Antibody recognition of a PadR-family regulator

A surface that mixes arginines, tyrosine rings and exposed backbone poses a chemical problem: a binder must cover the nonpolar parts while compensating the polar groups for the water they lose. Here that surface belongs to a bacterial protein, the transcription regulator PadR N-terminal domain-containing protein, and the binder is an antibody Fv.

Target sequence: MKSDALRGHLDALLLATLDGGHLHGYAIIEALQLRSGGALTLPTGTVYPALRRLETAGLVAGEWSTVGGRRRRTYRLTKAGQRALAAERTAWREFTTAIEGVLGGGPWPAQA

Starting design: VH: QVQLQESGPGLVKPSETLSLTCTVSGFSVSDDLLHWVRQAPGKGLEWLGVIFGDDFDAYNTPFTSRLTISVDTSKNQFSLKLSSVTAADTAVYYCARGLDTDFNHWGQGTLVTVSS VL: EIVLTQSPDFQSVTPKEKVTITCRASQSVYNLLHWYQQKPDQSPKLLIKHATELASGIPSRFSGSGSGTDFTLTINSLEAEDAATYYCQQHNSEIATFGQGTKLEIK

Here is the predicted structure of the unmutated complex.
Amino acid sequence: MKSDALRGHLDALLLATLDGGHLHGYAIIEALQLRSGGALTLPTGTVYPALRRLETAGLVAGEWSTVGGRRRRTYRLTKAGQRALAAERTAWREFTTAIEGVLGGGPWPAQA
Amino acid sequence: QVQLQESGPGLVKPSETLSLTCTVSGFSVSDDLLHWVRQAPGKGLEWLGVIFGDDFDAYNTPFTSRLTISVDTSKNQFSLKLSSVTAADTAVYYCARGLDTDFNHWGQGTLVTVSS
Amino acid sequence: EIVLTQSPDFQSVTPKEKVTITCRASQSVYNLLHWYQQKPDQSPKLLIKHATELASGIPSRFSGSGSGTDFTLTINSLEAEDAATYYCQQHNSEIATFGQGTKLEIK
Repeated sequence: MKSDALRGHLDALLLATLDGGHLHGYAIIEALQLRSGGALTLPTGTVYPALRRLETAGLVAGEWSTVGGRRRRTYRLTKAGQRALAAERTAWREFTTAIEGVLGGGPWPAQA
Repeated sequence: QVQLQESGPGLVKPSETLSLTCTVSGFSVSDDLLHWVRQAPGKGLEWLGVIFGDDFDAYNTPFTSRLTISVDTSKNQFSLKLSSVTAADTAVYYCARGLDTDFNHWGQGTLVTVSS
Repeated sequence: EIVLTQSPDFQSVTPKEKVTITCRASQSVYNLLHWYQQKPDQSPKLLIKHATELASGIPSRFSGSGSGTDFTLTINSLEAEDAATYYCQQHNSEIATFGQGTKLEIK
């Protein structure tokens, strides 16, 4: 998928990968790859700055844990993040409904 | 105008800590993925670790117990500390900026020799 | 950890020949595979990013191909200045890795 198609949607996609759980950044990258059927291959250099923006905005929270003597940061949605994700899903449904109303091809008024 | 430059002592005694600093300009040290890579004489490139501000770090598996990478935002620098060094740690050390997943800006490298 | 294995380790080449270097990943890195050139006593220099995209300022005789686990760097019509060591690299996991390198020498 081209990067222009991702513009404006990256934040919502990241929030969606964290719905109902918590993941470290690599697992988020894998989740996007799997759930998109391979269409979304986002690099660490794109995902981690986006996670910082979401954390700064209070939509996700990062926590450190220890694995093999080294720390690893995992992310989860905050309550504000859950609400933002719900709002994004609603806005997306409204958008796609409007687009389908035009592109889906119903009869149009006779006036041009 | 992105520049990275390594600095630090060129000679370190065995069992001591190797300490290097990378001074960056043209961007904030906390805003990009920043890497340390080394190369032993006549050998290939070996990735050591990465840091992204206070958000993320990762270290190559052999180094998880003795390598620390840290950021000093006030000086626009990031650093490497490698403890308990041996002659096997003799190498040219590079700092590099990872914009995407590629390393498109590199420091010039600094040779560190571990010797008695 | 994603292991990158290059082939060959070393090749002695004649100017104007076509040279092919391969890199195999132990698991898919999609198109997130990059190639570097390193001349003696110099820092590595990015040649190709995302498997196929020439980096800024790199001559068009260099090209890259592949995706998933199998990648190729090609030098069409080798020039004497292309004598160097070439590395592939990935950072599709938390840990980045380089291939072991391919040294090209001019006959």

All structures, and all gains, losses and ties in binding, come from computation rather than measurement. Antibody residues are marked HC (heavy chain) or LC (light chain) and numbered sequentially along each chain; unmarked residues belong to the target.

1. The first round makes HC A58E + LC N31Y + LC A96W. Neither alanine has a steady contact, and the asparagine only grazes T41. This variant's predicted binding is far stronger than the starting design's, and it becomes the running best. HC E58 forms a salt bridge with R72, LC Y31 lies against T41 and hydrogen-bonds to its backbone, and LC W96 brushes Y26 and T44. Longer side chains plausibly close gaps, though the credit cannot be divided.

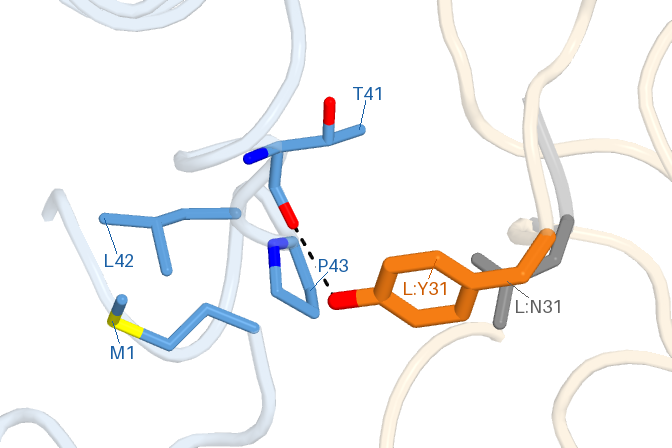
LC N31Y beside T41, L42 and P43, with the old side chain gray, the new one orange and target residues blue. Dashes in these pictures mark polar contacts in a single prediction; the discussion ignores those that don't recur across predictions.

2. HC D55W + LC Y30H + LC E94M replaces acids paired with R52 and R72, and a tyrosine resting on Q33 and T41. Summary of the prediction: a setback. The tryptophan covers R52, E55, R73 and Y75, and the histidine hydrogen-bonds to Q33. These gains may not repay the loss of both salt bridges and of the bond from LC N92 to Q33.

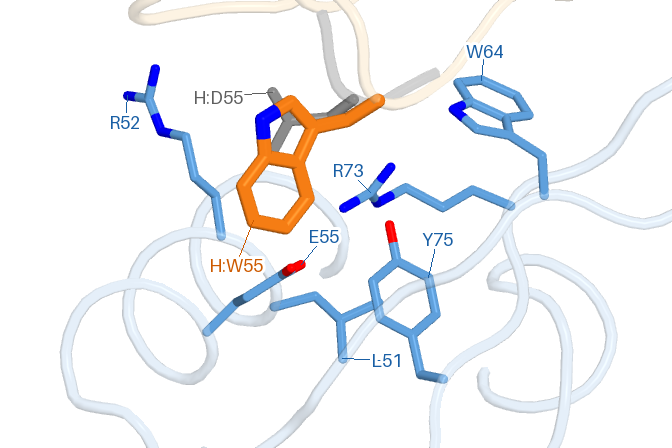
HC D55W with R52, E55, R73 and Y75.

3. HC D55E + HC F56V + LC E94F alters the same acids and a CDR-H2 ring that touches Y26, T44 and Y48. The variant is predicted to bind far less strongly than the running best. No reliable bound arrangement emerges, so a cost from losing the ring is only a conjecture.

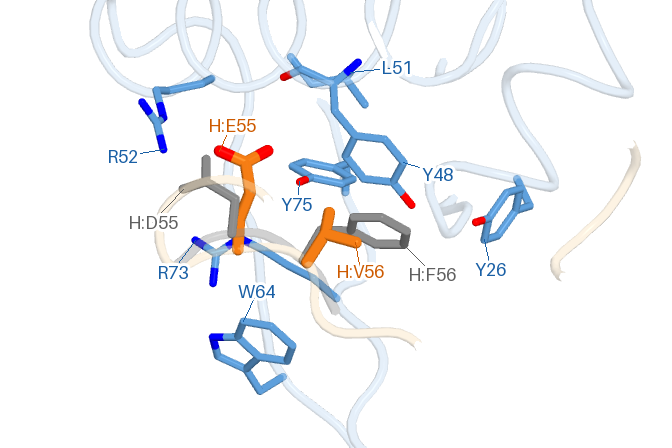
HC D55E + HC F56V, laid onto the earlier pose, near Y26, Y48 and R52.

4. HC F56Y + HC Y59W enlarges that ring and another that leans on R70. Computed binding is about on par with that of the running best, which stays. HC Y56 retains only Y48, and HC W59 skims R70. An aromatic ring against Y48 may matter more than the surrounding contacts.

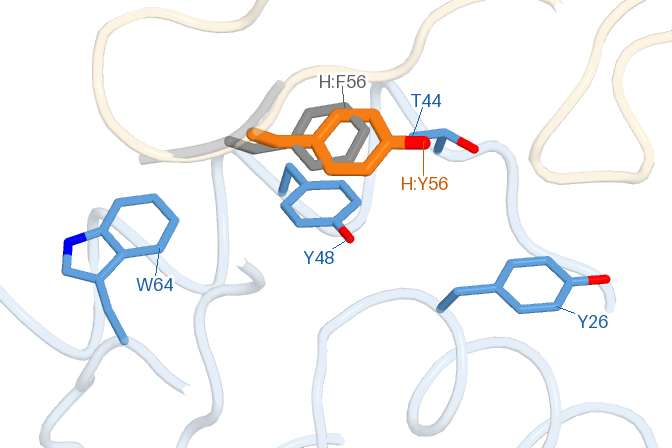
HC F56Y with Y26, T44, Y48 and W64.

5. HC D31S + HC G53E + LC S93T changes an acid paired with R52, a glycine grazing R52 and a serine grazing Y26. Summary of the prediction: a large setback. HC E53 takes over the salt bridge and LC T93 makes a backbone hydrogen bond to Y26, but HC S30, HC Y59 and LC N92 lose contacts. A side chain in place of glycine may disturb the fit.

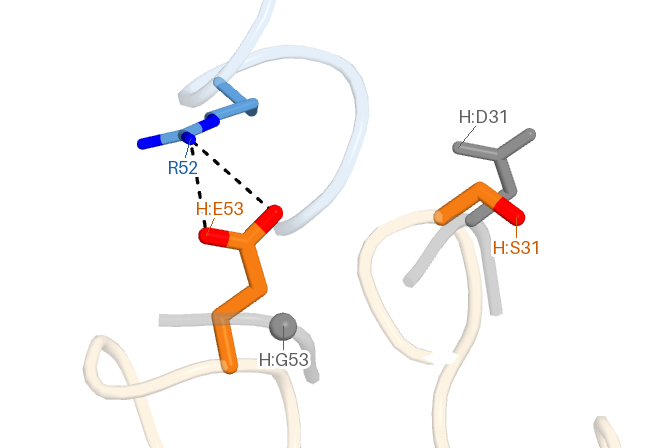
HC D31S + HC G53E around R52.

6. HC D31Y + LC Y31L + LC E94W replaces the partners of R52, the T41 backbone and R72, respectively. The variant is expected to bind far less strongly than the running best. Its placement is uncertain, though none of the new side chains can reproduce the polar interaction it replaces.

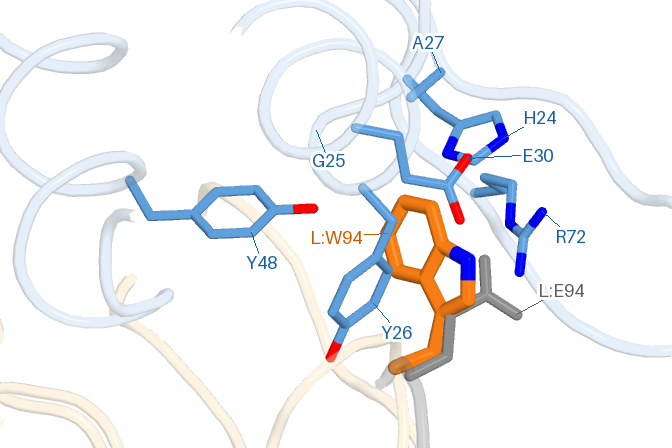
LC E94W, laid onto the earlier pose, near H24, Y26 and R72.

7. HC L33T + LC E94L + LC W96N changes a leucine against T44 and G45, a glutamate against Y26 and R72, and a tryptophan brushing Y26 and T44. Modelled binding is far weaker than that of the running best. There is no dependable structure, but smaller polar residues could leave the area around T44 poorly filled.

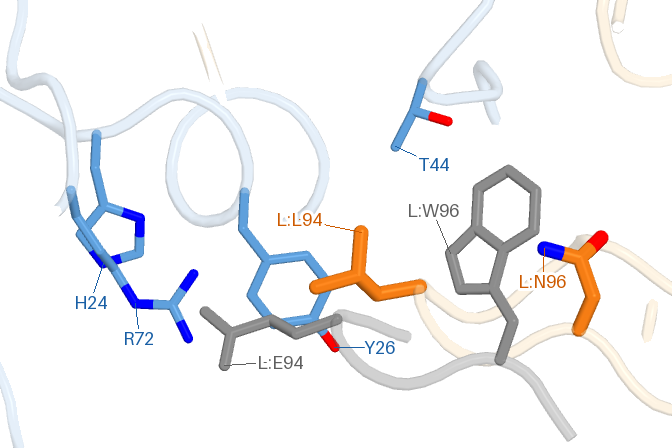
LC E94L + LC W96N with Y26, T44 and R72.

8. In HC S30E + HC F52L + HC D54K, the original serine has a backbone hydrogen bond to R52, the phenylalanine covers Y48, P49 and R52, and the aspartate skims R52 and W64. Summary of the prediction: a large setback. The new contacts cannot be assigned. Losing a broad ring and adding positive charge near R52 are both plausible costs.

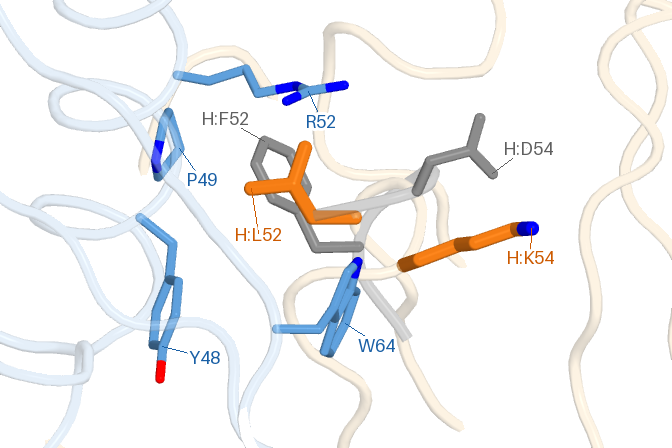
HC F52L + HC D54K with Y48, P49, R52 and W64.

9. HC F103D + LC N92H + LC E94R replaces a CDR-H3 residue without steady contact, an asparagine bonded to Q33, and the glutamate at Y26 and R72. The variant is predicted to bind more strongly than the running best, and all three substitutions carry forward. LC R94 rests on Y26 despite the like charge of R72, LC H92 grazes Q33, and HC D103 stays off the target. Elsewhere LC Y30 gains a bond to Q33 and HC L33 reaches P49. A subtle reseating may help, but the contacts do not clearly explain the gain.

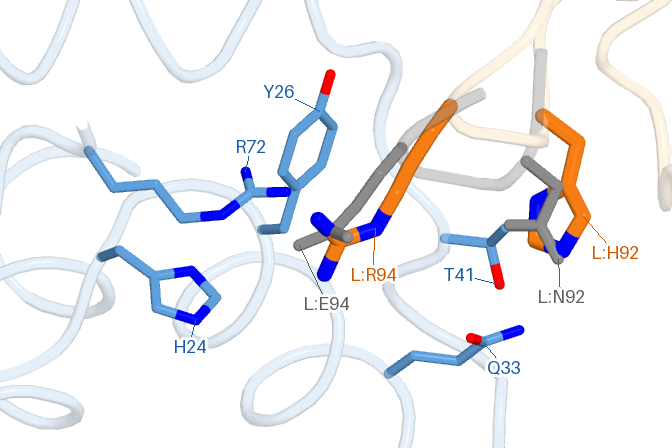
LC E94R + LC N92H with Y26, Q33, T41 and R72.

10. LC Y31N + LC H92S + LC W96L shrinks the tyrosine at T41 and residues lightly touching Q33 and T44. Predicted binding is weaker than that of the running best. None of the replacements holds a contact, and HC D100 loses its hold on P43 and the T44 backbone, though it bonds to T44 in another way. The larger residues may support neighbouring loops.

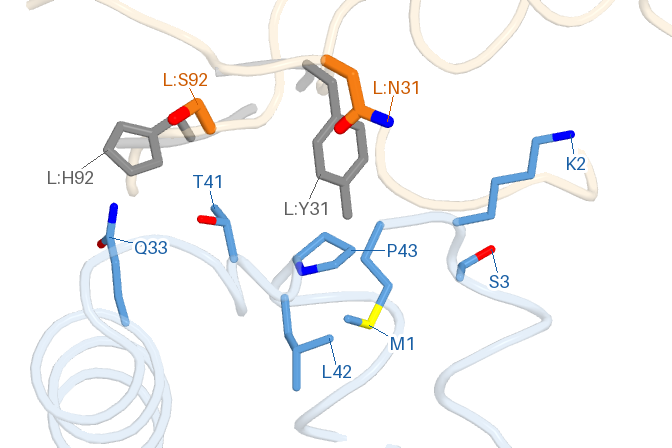
LC Y31N + LC H92S with Q33, T41, L42 and P43.

11. HC D100T + LC Y30T + LC Y31L replaces an aspartate that touches P43 and bonds to the backbone of T44 and G45, along with the CDR-L1 tyrosines at Q33 and T41. Summary of the prediction: a large setback. No trustworthy complex results, perhaps because adjacent hydrogen-bonding anchors disappear together.

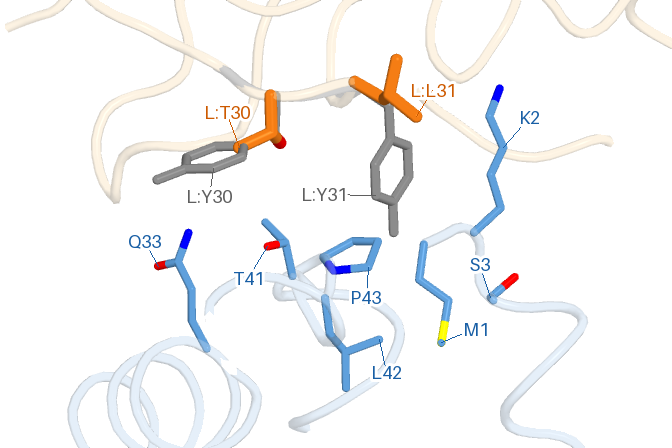
LC Y31L + LC Y30T, laid onto the earlier pose, near Q33, T41 and P43.

12. HC G98N + LC A55E changes residues in CDR-H3 and CDR-L2 that have no steady target contact. The variant is computed to bind more strongly than the running best, and both substitutions are kept. Neither new residue engages the target, although HC T101 now meets P43. An indirect effect on loop shape is possible, but the cause remains unclear.

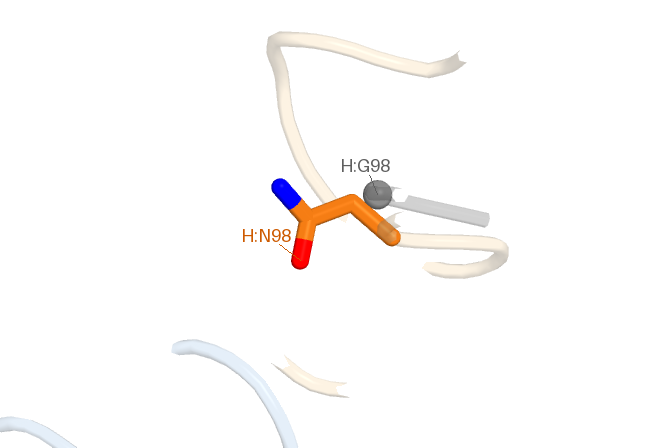
HC G98N, with no target residue near enough to draw.

13. HC D31G + HC D57S + HC Y59V replaces acids paired with R52 and R70, and the ring against R70. Predicted binding is roughly on par with that of the running best, which is retained. The glycine only brushes R52, and the other two lose contact. These interactions may be dispensable because HC D55 and HC E58 still pair with the same arginines.

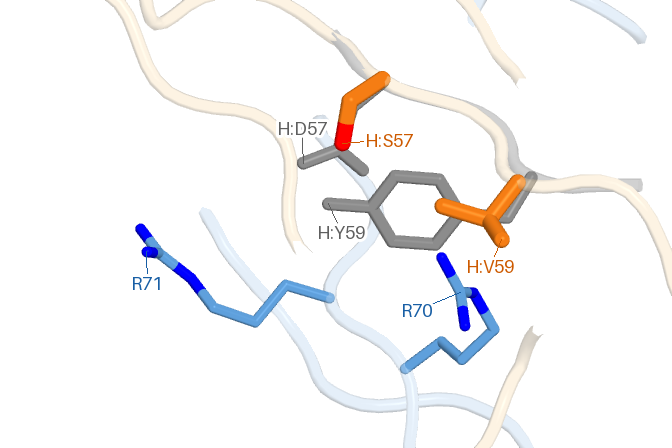
HC D57S + HC Y59V with R70 and R71.

14. HC F56N + LC W96H exchanges the ring at Y26, T44 and Y48 and the tryptophan grazing T44. Summary of the prediction: a large setback. HC N56 touches Y48 and hydrogen-bonds to Y75, and LC H96 still grazes T44, while R70 trades its salt bridges for backbone bonds with the HC framework. The new polar contacts seem a poor substitute for aromatic bulk.

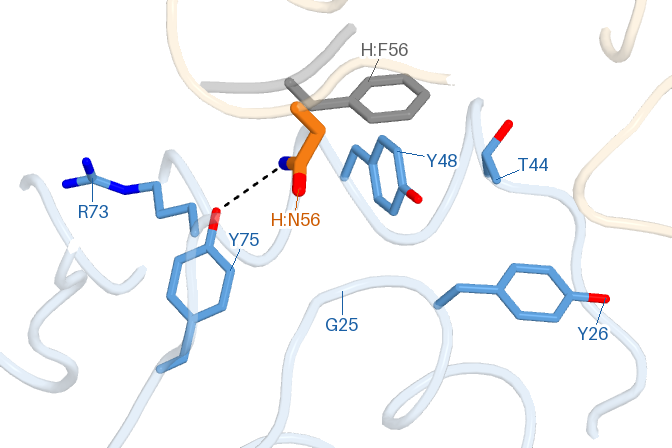
HC F56N with Y26, T44, Y48 and Y75.

15. HC E58P + LC Y31N + LC R94E changes the glutamate bridging R70 and R72, the tyrosine at T41 and the arginine on Y26. The variant is predicted to bind far less strongly than the running best. LC E94 regains its salt bridge with R72, but the proline merely skims R70, HC D57 shifts to R71, and LC N31 leaves T41. The losses apparently outweigh the restored charge pair.

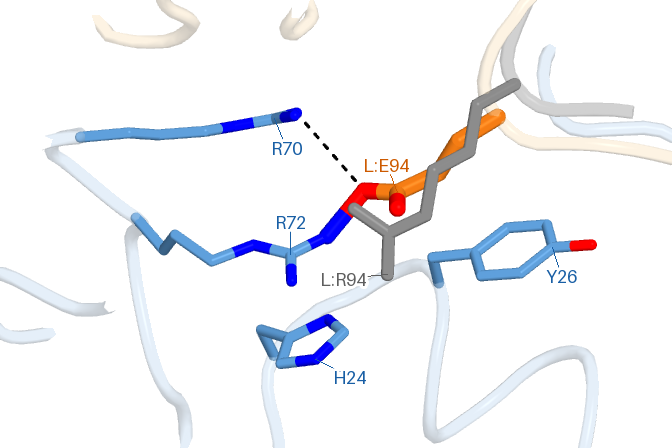
LC R94E with H24, Y26, R70 and R72.

16. HC D54G + HC E58D + HC D100S shortens three acids: one brushing W64 and R71, one bridging R70 and R72, and one holding P43 through G45. Expected binding is far weaker than that of the running best. HC G54 grazes R52 and W64, and HC D58 keeps R72 and gains Y26 but misses R70. HC S100 has no steady contact, and HC T101 leaves P43 and G45. The release of CDR-H3 is a likely contributor.

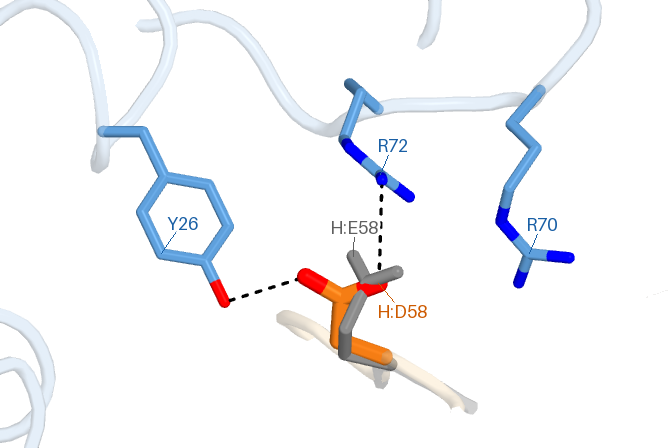
HC E58D with Y26, R70 and R72.

17. HC D100Y + LC R94M replaces the aspartate bonded to the T44 and G45 backbone and the arginine against Y26. Summary of the prediction: a large setback. The bound geometry is unresolved. Tyrosine probably cannot stand in for a compact carboxylate, although its effect is not isolated.

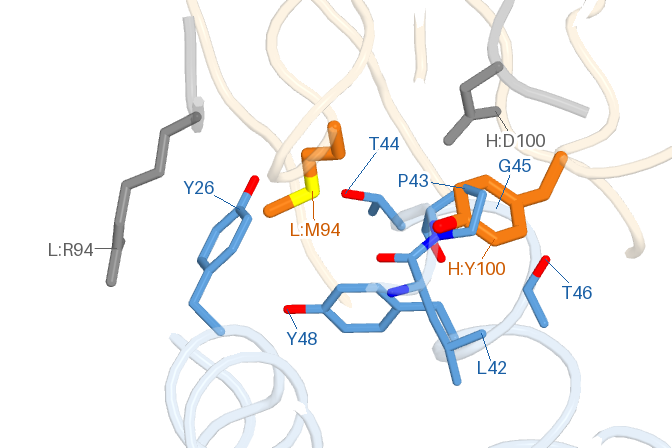
HC D100Y + LC R94M, laid onto the earlier pose, near Y26, P43, T44 and G45.

The best design overall comes from round 12. It carries HC A58E + HC G98N + HC F103D + LC N31Y + LC A55E + LC N92H + LC E94R + LC A96W. Its interface is modelled with confidence, and its predicted binding is far stronger than the starting design's.

Final design: VH: QVQLQESGPGLVKPSETLSLTCTVSGFSVSDDLLHWVRQAPGKGLEWLGVIFGDDFDEYNTPFTSRLTISVDTSKNQFSLKLSSVTAADTAVYYCARNLDTDDNHWGQGTLVTVSS VL: EIVLTQSPDFQSVTPKEKVTITCRASQSVYYLLHWYQQKPDQSPKLLIKHATELESGIPSRFSGSGSGTDFTLTINSLEAEDAATYYCQQHHSRIWTFGQGTKLEIK

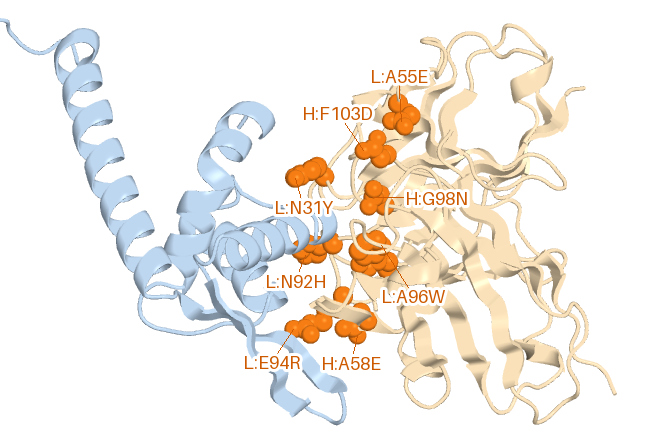
The final complex, with the target pale blue, the binder pale orange and side chains that differ from the start as orange spheres.

The predictions favor aromatic rings at HC 52 and HC 56 against Y48, with leucine at HC 33 nearby. They favor tyrosines at LC 30 and LC 31 for Q33 and T41, and aspartate at HC 100, where a carboxylate suits the exposed backbone at the start of the T44 helix. Glutamate at HC 58 reaches both R70 and R72, and aspartate at HC 55 pairs with R52. Tryptophan is preferred at LC 96, while LC 94 rests on Y26 and need not be acidic. HC 31, HC 57 and HC 59 appear more forgiving.

Because the substitutions come in groups, these preferences are inferences. Together they argue against shrinking the central rings, removing the partners of the target's backbone, or trading several polar interactions for hydrophobic bulk.